The target is Xaa-Pro dipeptidase.

Target sequence: MEFRTIKEDGQVQEEIKKSRFICHAKRVYSEEEARDFITAIKKEHYKATHNCSAFIIGERSEIKRTSDDGEPSGTAGVPMLGVLENHNLTNVCVVVTRYFGGIKLGAGGLIRAYAGSVALAVKEIGIIEIKEQAGIAIQMSYAQYQEYSNFLKEHGLMELDTNFTDQVDTMIYVDKEEKETIKAALVEFFNGKVTLTDQGLREVEVPVNLV

Starting antibody, with heavy (HC) and light (LC) chains each numbered sequentially: VH: DVQLQESGPSLVKPSQTLSLTCSVTGDTDSFVSWSWIRKFPGNRLEYMGYVDPEDYTFYNPSLKSRISITRDTSKNQYYLDLNSVTTEDTATYYCANSKLDYWGQGTLVTVSA VL: DIVLTQSPATLSVTPGNSVSLSCRASQSIGKLLHWYQQKSHESPRLLIKYANELESGIPSRFSGSGSGTDFTLSINSVETEDFGMYFCQQSDEYPKTFGGGTKLEIK

Here is the predicted structure of the unmutated complex.
């Protein structure tokens, strides 16, 4: 598994004691991308006093940054980062815009509001895992194809891009670490009479269930 | 748009409290957080702090808790108090909005025995 | 605190020539760098925000560039009204900090 991140870019908002909190979330793959996103939100919400942020970059979460953007120290960025870390997310930037609504929250209230705003965004947007899959192109006879569905069912695979000419040309994607095992299983299944061609890697997104 | 005007004494003795007022007119519904900045002889600018509509403040640690920024929104006035001043506090003092795009004219405060 | 180092400290120029002023940050601040002009007996005036966005009402001969730690203010064809002090200011971390300034003066 390479890493977890948010399913897609998005935003959510909520009202807490008449203050409006808007959490903006974006997948980012570099510090420059994260900072560009933060700047864009600060420009859009220029009149908000605080546009607090947190981001994590890298497969090993090697770059982490926070900003309280003028909120009391430790009340915004660190709580926001904590939510990202608790979900094992990386390659993500969140910005929470706050508009004061006339009722003070206090430092504890701010901590809960900023963390809650990020948690709401993660819950509503969702989490995915980025995985690599290896492609295998397969050439077989029509007789072999009659039995192929049994192989697919046994291994939990789906055929793709199937063409019917003088033979059957089809394709599967498997987890990268299973490639050689599945190739061997295909050769065994078809008694050595099948042509297999490596088709490289692709990245796929696998949903993560939240509890 | 907003307009800002600083007022207060131009001369303060060492160990006293420097007290300044920022009066704000214009779009005070959209601009709700206010900063103080000072410029020393020799052209060094120092961000002193700000106050937001919840009365939360940020103070530059360099001022060592000598600073207080308060507000009276009924008058659209914002106040700077700097305690225990020394001659090193001689500067031109500015108020500005939180994003620093609208500034007052500035007021020179000299700290001299 | 984020230190902003401006260079040169003084720049003498004949009107009509173009100049570039440098600001270097002690750590990456993305594009959260702003440029101000201050003439004698005036308050600072915002010229450029977010490294490269010209403030409304500022002549187009002013431009900004840079990201991360290295930033440049350029004035194409300096006019006599442009002489004065120029400051960079970062808004990435509190306290907000300013560079030491560059004085632009007539040669």
């Amino acid at each position: 598994m390479e890493f977890r991140t948010i399913k897609e870019d998005g935003q959510v908002q909520e009202e807490i004691k008449k203050s409006r909190f808007i959490c903006h979330a974006k997948r980012v793959y570099s510090e420059e991308e994260a900072r560009d996103f933060i700047t864009a939100i600060k420009k859009e919400h220029y009149k908000a006093t605080h546009n607090c942020s947190a981001f994590i970059i890298g497969e090993r979460s090697e770059i982490k940054r926070t900003s309280d953007d003028g909120e009391p120290s430790g009340t915004a960025g660190v709580p926001m980062l904590g939510v990202l870390e608790n979900h094992n997310l990386t390659n993500v930037c969140v910005v929470v815009t706050r508009y004061f609504g006339g009722i003070k929250l206090g430092a504890g209230g701010l901590i809960r509001a900023y963390a809650g705003s990020v948690a709401l965004a993660v819950k509503e947007i969702g989490i995915i895992e980025i995985k690599e899959q290896a492609g295998i192109a397969i050439q077989m006879s029509y007789a072999q194809y009659q039995e192929y569905s049994n192989f697919l069912k046994e291994h939990g695979l789906m055929e793709l891009d199937t063409n019917f000419t003088d033979q059957v040309d089809t394709m599967i994607y498997v987890d990268k670490e299973e490639k050689e095992t599945i190739k061997a299983a295909l050769v065994e299944f078809f008694n050595g009479k099948v042509t297999l061609t490596d088709q490289g890697l692709r990245e796929v997104e696998v949903p993560v269930n939240l509890v | 748009d907003v307009q800002l005007q600083e007022s207060g004494p131009s001369l303060v003795k060492p160990s006293q409290t420097l007290s300044l007022t920022c009066s704000v007119t214009g779009d005070t519904d959209s601009f709700v957080s206010w900063s103080w900045i000072r410029k020393f002889p020799g052209n060094r600018l120092e961000y002193m702090g700000y106050v937001d509509p919840e009365d939360y403040t940020f103070y530059n640690p360099s001022l060592k808790s000598r600073i207080s920024i308060t507000r009276d929104t009924s008058k659209n006035q914002y106040y700077l108090d700097l305690n225990s001043v020394t001659t090193e506090d001689t500067a031109t003092y500015y108020c500005a909005n939180s994003k620093l795009d609208y500034w007052g004219q500035g007021t020179l405060v000299t700290v001299s025995a | 605190d984020i230190v902003l180092t401006q260079s040169p400290a003084t720049l003498s120029v004949t009107p009509g020539n173009s100049v570039s002023l440098s600001c270097r940050a002690s750590q990456s601040i993305g594009k959260l760098l702003h440029w101000y002009q201050q003439k004698s007996h005036e308050s600072p005036r915002l010229l450029i925000k977010y490294a490269n966005e010209l403030e409304s009402g500022i002549p187009s001969r002013f431009s900004g560039s840079g990201s991360g730690t290295d930033f440049t203010l350029s004035i194409n064809s300096v006019e006599t009204e442009d002489f004065g002090m120029y400051f960079c200011q970062q808004s990435d971390e509190y306290p907000k900090t300013f560079g030491g300034g560059t004085k632009l003066e007539i040669k």

All structures and binding outcomes here come from computed models, not from measurements.

Q: HC K99 (CDR-H3) rests against target Y46, and LC Y94 (CDR-L3) against target D69 and G70. What does HC K99Y/LC Y94R do?

A: Predicted binding is essentially unchanged, so the start remains the working design. The tyrosine touches target Y46 and K47, and the arginine salt-bridges target D69. Losses elsewhere, including HC D101's hydrogen bond to target Y46, may offset these gains.

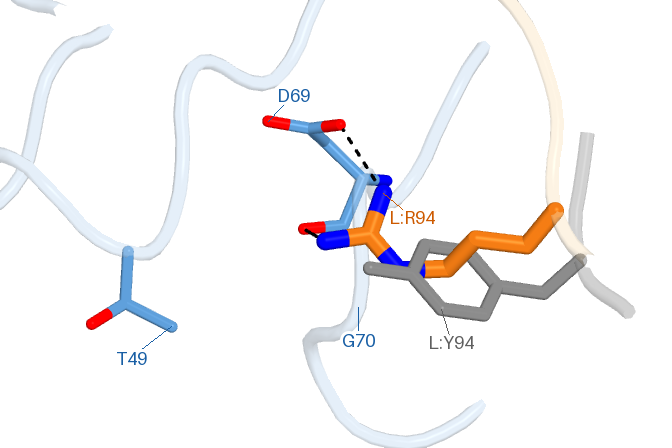
LC Y94R near target T49, D69 and G70, with the old side chain gray, the new one orange and target residues blue. The close-ups each come from a single predicted structure, whose polar contacts are dashed; the text follows the consensus of the predictions, so the two can differ.

Q: LC G30 (CDR-L1) grazes target R35. How does LC G30S fare?

A: It is expected to hurt. Serine meets target R35 and hydrogen-bonds to T39, but HC D101 loses its bond to target Y46, which may matter more.

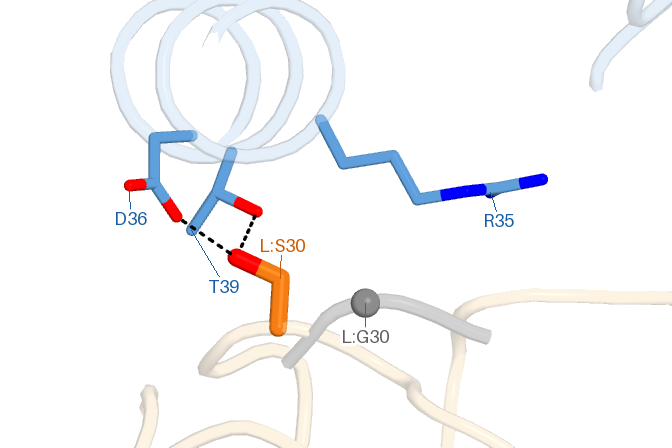
LC G30S near target R35, D36 and T39.

Q: What about LC Y94M, replacing the ring beside target D69 and G70?

A: Predicted binding is reduced. Methionine finds no lasting contact. Tyrosine and arginine both reach this loop, which may favor long side chains with polar ends.

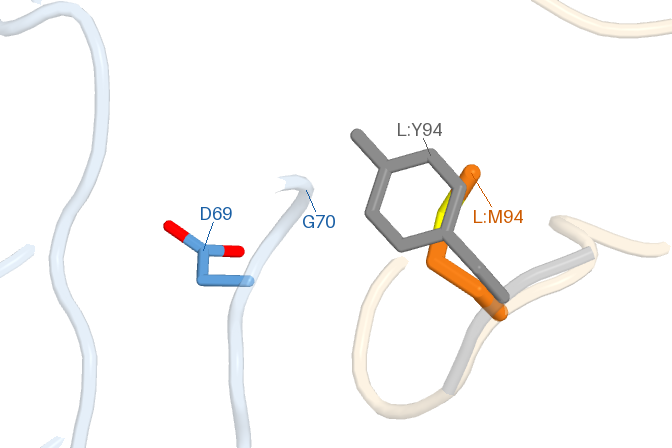
LC Y94M beside target D69 and G70.

Q: HC P53 (CDR-H2) lies against target F100. What follows from HC P53W?

A: The candidate scores below the working design. Tryptophan keeps target F100 and adds G102, but HC R71 now sits near the like-charged target K104. That repulsion, or losing proline's rigidity, may be the cost.

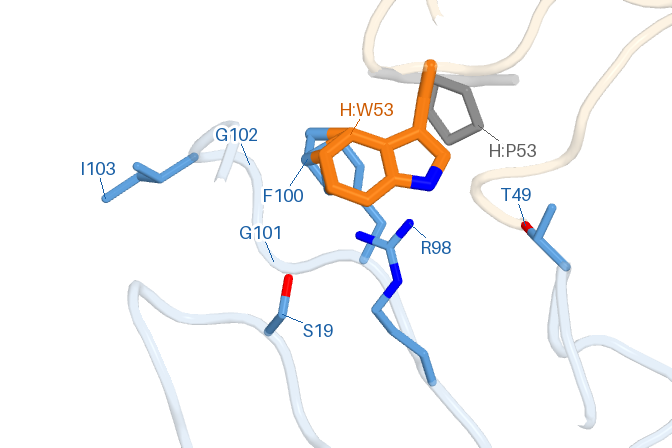
HC P53W near target T49, R98, F100 and G102.

Q: HC S33 (CDR-H1) has no stable contact, and LC S91 (CDR-L3) skims target K42. What happens with HC S33D/LC S91R?

A: The pair is predicted to be severely damaging. The complex cannot be modelled reliably, so contacts offer no explanation.

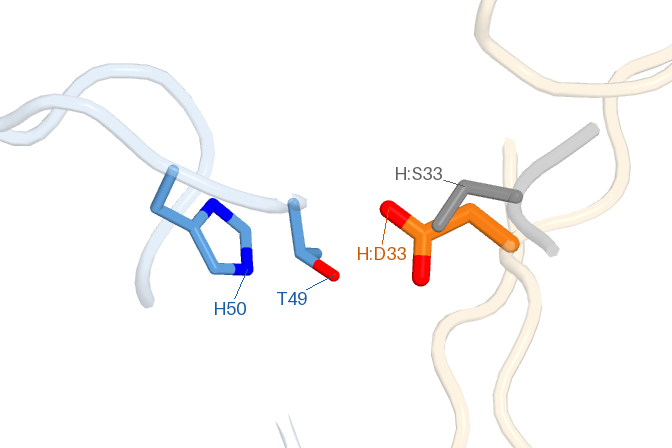
HC S33D near target T49 and H50.

Q: LC Y50 (CDR-L2) leans on target K43. How does LC Y50L compare?

A: Predicted binding is improved, and this becomes the working design. Leucine still touches target K43, and framework LC K49 gains target Y46, though LC E53 loses its salt bridge to K43. The loop may settle differently against this helix.

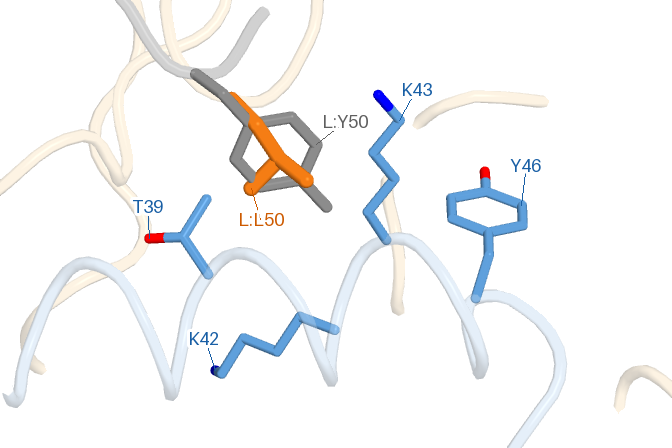
LC Y50L beside target T39, K42, K43 and Y46.

Q: HC F58 (CDR-H2) makes no consistent contact. What does HC F58I bring?

A: It is expected to help and is carried forward. Isoleucine nestles against target G70. Glycine leaves its backbone exposed, and a compact branched side chain probably fits there better than a ring.

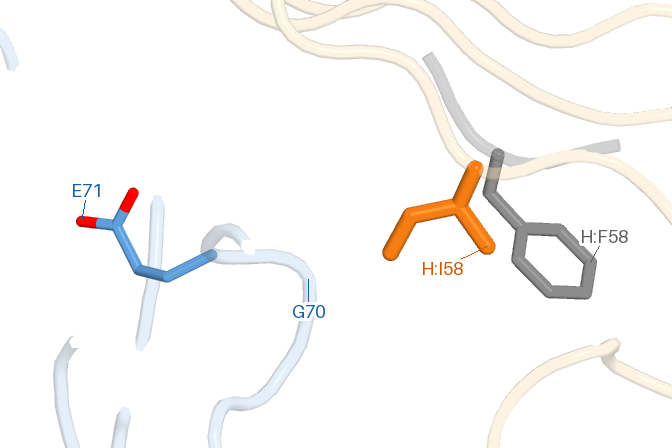
HC F58I beside target G70 and E71.

Q: HC V32 (CDR-H1) brushes target T49 and F100, while LC D92 (CDR-L3) salt-bridges target R35. What of HC V32E/LC D92N?

A: This candidate scores far below the working design. The glutamate finds no partner, and the asparagine trades the salt bridge for a backbone hydrogen bond to target K42. Removing that charge pair is a plausible cause, but either swap could be responsible.

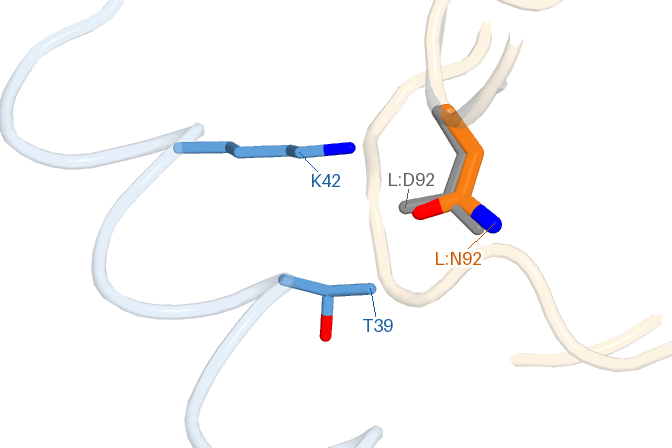
LC D92N near target T39 and K42, with the old binder overlaid on the new pose.

Q: HC S33 now lightly touches target T49. How does HC S33Y do?

A: Predicted binding is sharply reduced. Tyrosine contacts target T49 and hydrogen-bonds to H50, but HC P53 loses T49, and HC E54 lies near the like-charged target E71. The ring may be nudging CDR-H2 out of place.

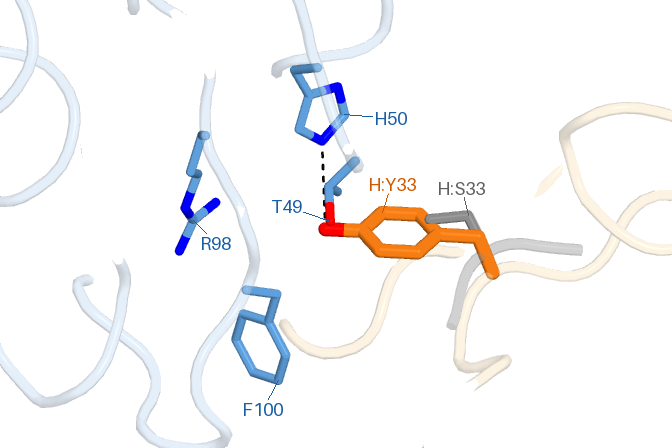
HC S33Y near target T49, H50, R98 and F100.

Q: LC L50 and LC E53, both in CDR-L2, touch target K43. What comes of LC L50Y/E53D?

A: The pair is predicted to be advantageous and joins the working design. The restored tyrosine spans target T39, K42, K43 and Y46, while aspartate keeps K43. HC K99 and HC D101 gain hydrogen bonds to target Y46. Since leucine was favored earlier, tyrosine's value probably depends on its surroundings, perhaps including the shorter acid.

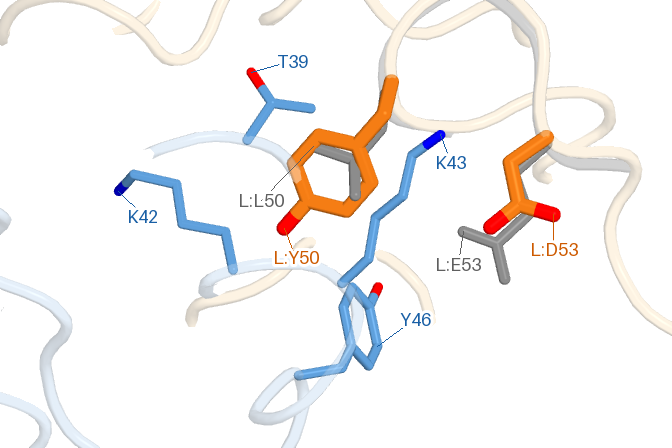
LC L50Y/E53D beside target T39, K42, K43 and Y46.

Q: In CDR-H2, HC E54 salt-bridges target R98 and bonds to the L105 and G106 backbone. HC Y56 touches target P72 and bonds to the A107 backbone. What does HC E54D/Y56N change?

A: Predicted binding is about the same, and the working design stays. The shorter residues give up those backbone bonds but retain target R98 and P72, which may be the more important contacts.

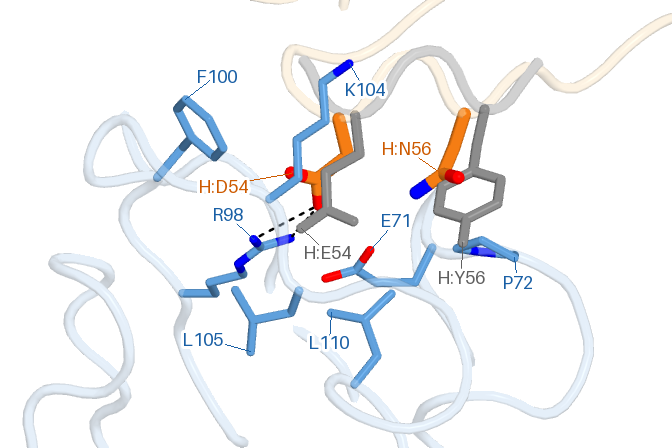
HC E54D/Y56N near target E71, P72, R98 and K104.

Q: HC Y56 meets target P72 and A107, and LC N52 (CDR-L2) hydrogen-bonds to target K43. What about HC Y56N/LC N52S?

A: The swaps are predicted to be tolerated, without gain, and are not kept. Asparagine again holds target P72, while serine lets go of K43. Neither the ring nor the K43 bond appears essential.

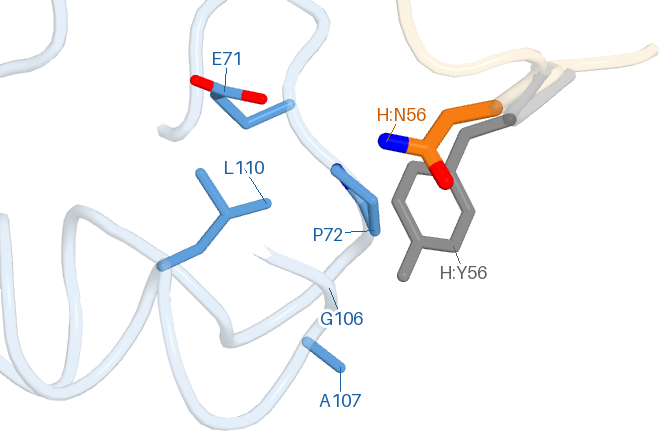
HC Y56N near target P72, G106 and A107.

Q: HC F31 (CDR-H1) has no steady partner, and HC D52 (CDR-H2) sits near the like-charged target E71. How does HC F31G/D52S fare?

A: It scores level with the working design, which stands. Glycine's backbone bonds to target T49, and serine makes no lasting contact. However, HC E54 now lies near target E71, so the repulsion may simply have moved.

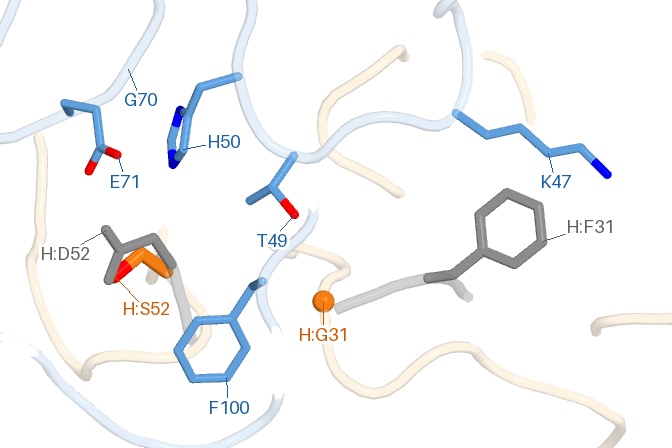
HC F31G/D52S near target T49, H50 and E71.

Q: HC E54 salt-bridges target R98, and LC D92 now pairs with target R35 and R65. What results from HC E54S/LC D92Y?

A: This is expected to hurt greatly. The modelled antibody adopts another pose, with serine grazing target A119 and tyrosine bonding to target R4 and E129. The two acids probably help fix the original orientation, though their shares cannot be separated.

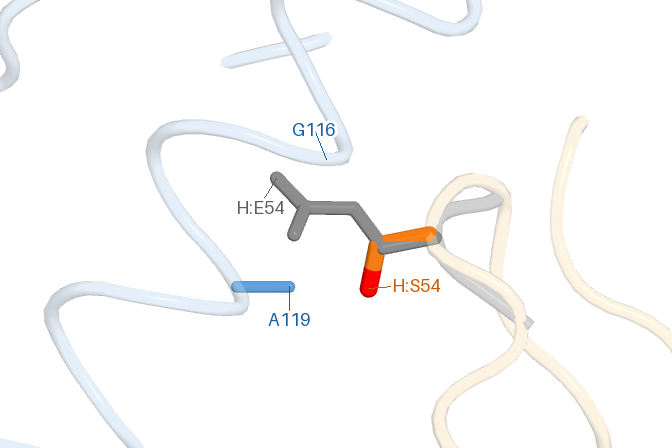
HC E54S near target G116 and A119, with the old binder overlaid on the new pose.

Q: LC Y50 covers target T39, K42, K43 and Y46, while LC D92 engages target R35 and R65. What does LC Y50Q/D92W do?

A: Predicted binding falls steeply, and no trustworthy arrangement emerges. Giving up both a broad ring contact and the salt bridges may leave the LC too little to hold.

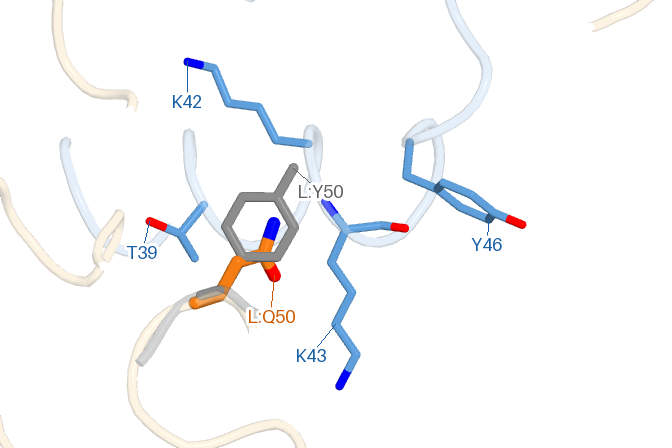
LC Y50Q beside target T39, K42, K43 and Y46.

Q: HC V32 skims target T49 and F100, and HC D52 neighbors target E71. How does HC V32M/D52L compare?

A: The pair is predicted to be damaging. Methionine has no stable partner, and leucine touches target H50. HC P53 loses target T49 and HC E54 loses its bond to target G106, suggesting that added bulk shifts CDR-H2.

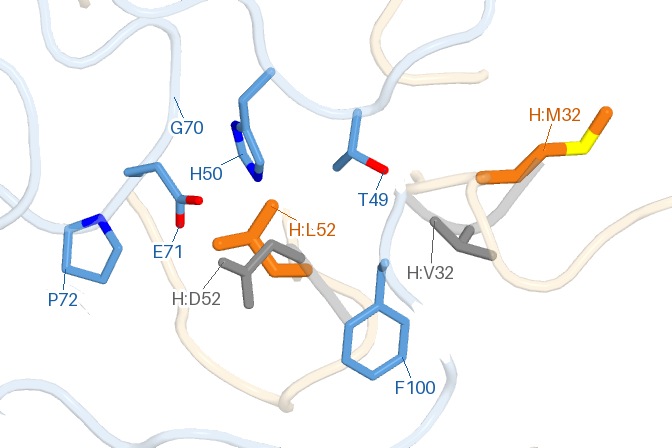
HC V32M/D52L near target T49, H50, E71 and F100.

Q: HC S30 (CDR-H1) grazes target K47, and HC I58 rests on target G70. What happens with HC S30Y/I58K?

A: It scores below the working design. Tyrosine still only grazes target K47, while lysine leaves G70 to hydrogen-bond to S73. LC Y94 also loses target G70, so uncovering that glycine is a likely cost, though neither swap is isolated.

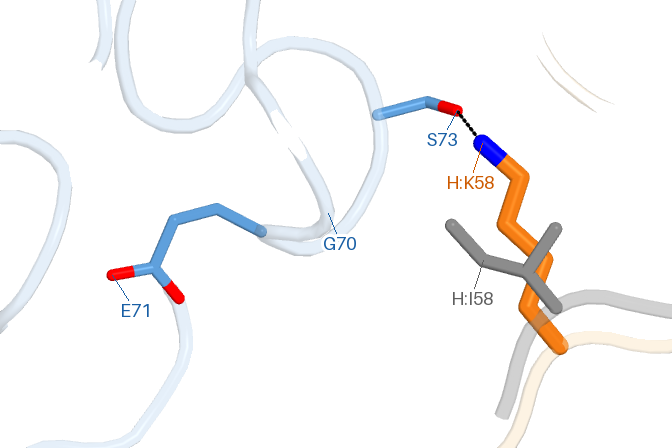
HC I58K near target G70, E71 and S73.

The best design overall is the working design reached with LC L50Y/E53D. It differs from the start only by HC F58I/LC E53D, and its predicted binding is greatly improved, with a confidently modelled interface.

Final sequence: VH: DVQLQESGPSLVKPSQTLSLTCSVTGDTDSFVSWSWIRKFPGNRLEYMGYVDPEDYTIYNPSLKSRISITRDTSKNQYYLDLNSVTTEDTATYYCANSKLDYWGQGTLVTVSA VL: DIVLTQSPATLSVTPGNSVSLSCRASQSIGKLLHWYQQKSHESPRLLIKYANDLESGIPSRFSGSGSGTDFTLSINSVETEDFGMYFCQQSDEYPKTFGGGTKLEIK

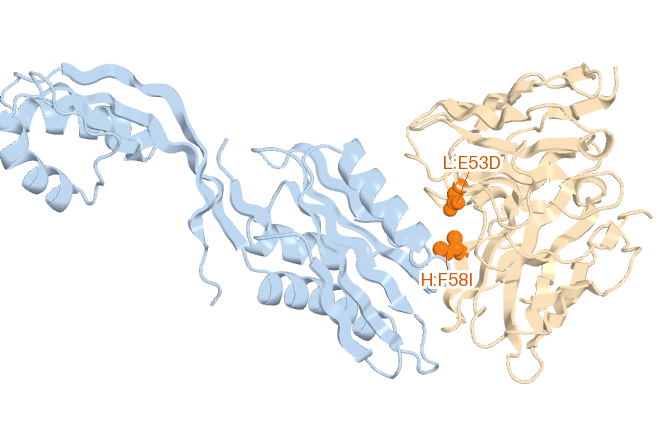
The final complex, with the target pale blue, the binder pale orange and side chains that differ from the start as orange spheres.

The predictions favor acids facing this target's basic residues: HC E54 at target R98, HC D55 at target K104, and LC D92 at target R35 and R65. Aspartate appears acceptable at HC 54. Every candidate replacing LC D92 fares far worse, although each also carries another swap.

They also favor close coverage of two patches. Around target K43 and Y46, the best arrangement combines tyrosine at LC 50 and aspartate at LC 53 with hydrogen bonds from HC K99 and HC D101. Target G70 suits a branched hydrophobic residue at HC 58, alongside HC Y50 and LC Y94. HC 56, over target P72, seems more permissive.

The models discourage bulky rings at HC 33 and HC 53, serine at LC 30 and methionine at LC 94. A new contact is not enough when it disturbs those already holding the interface together.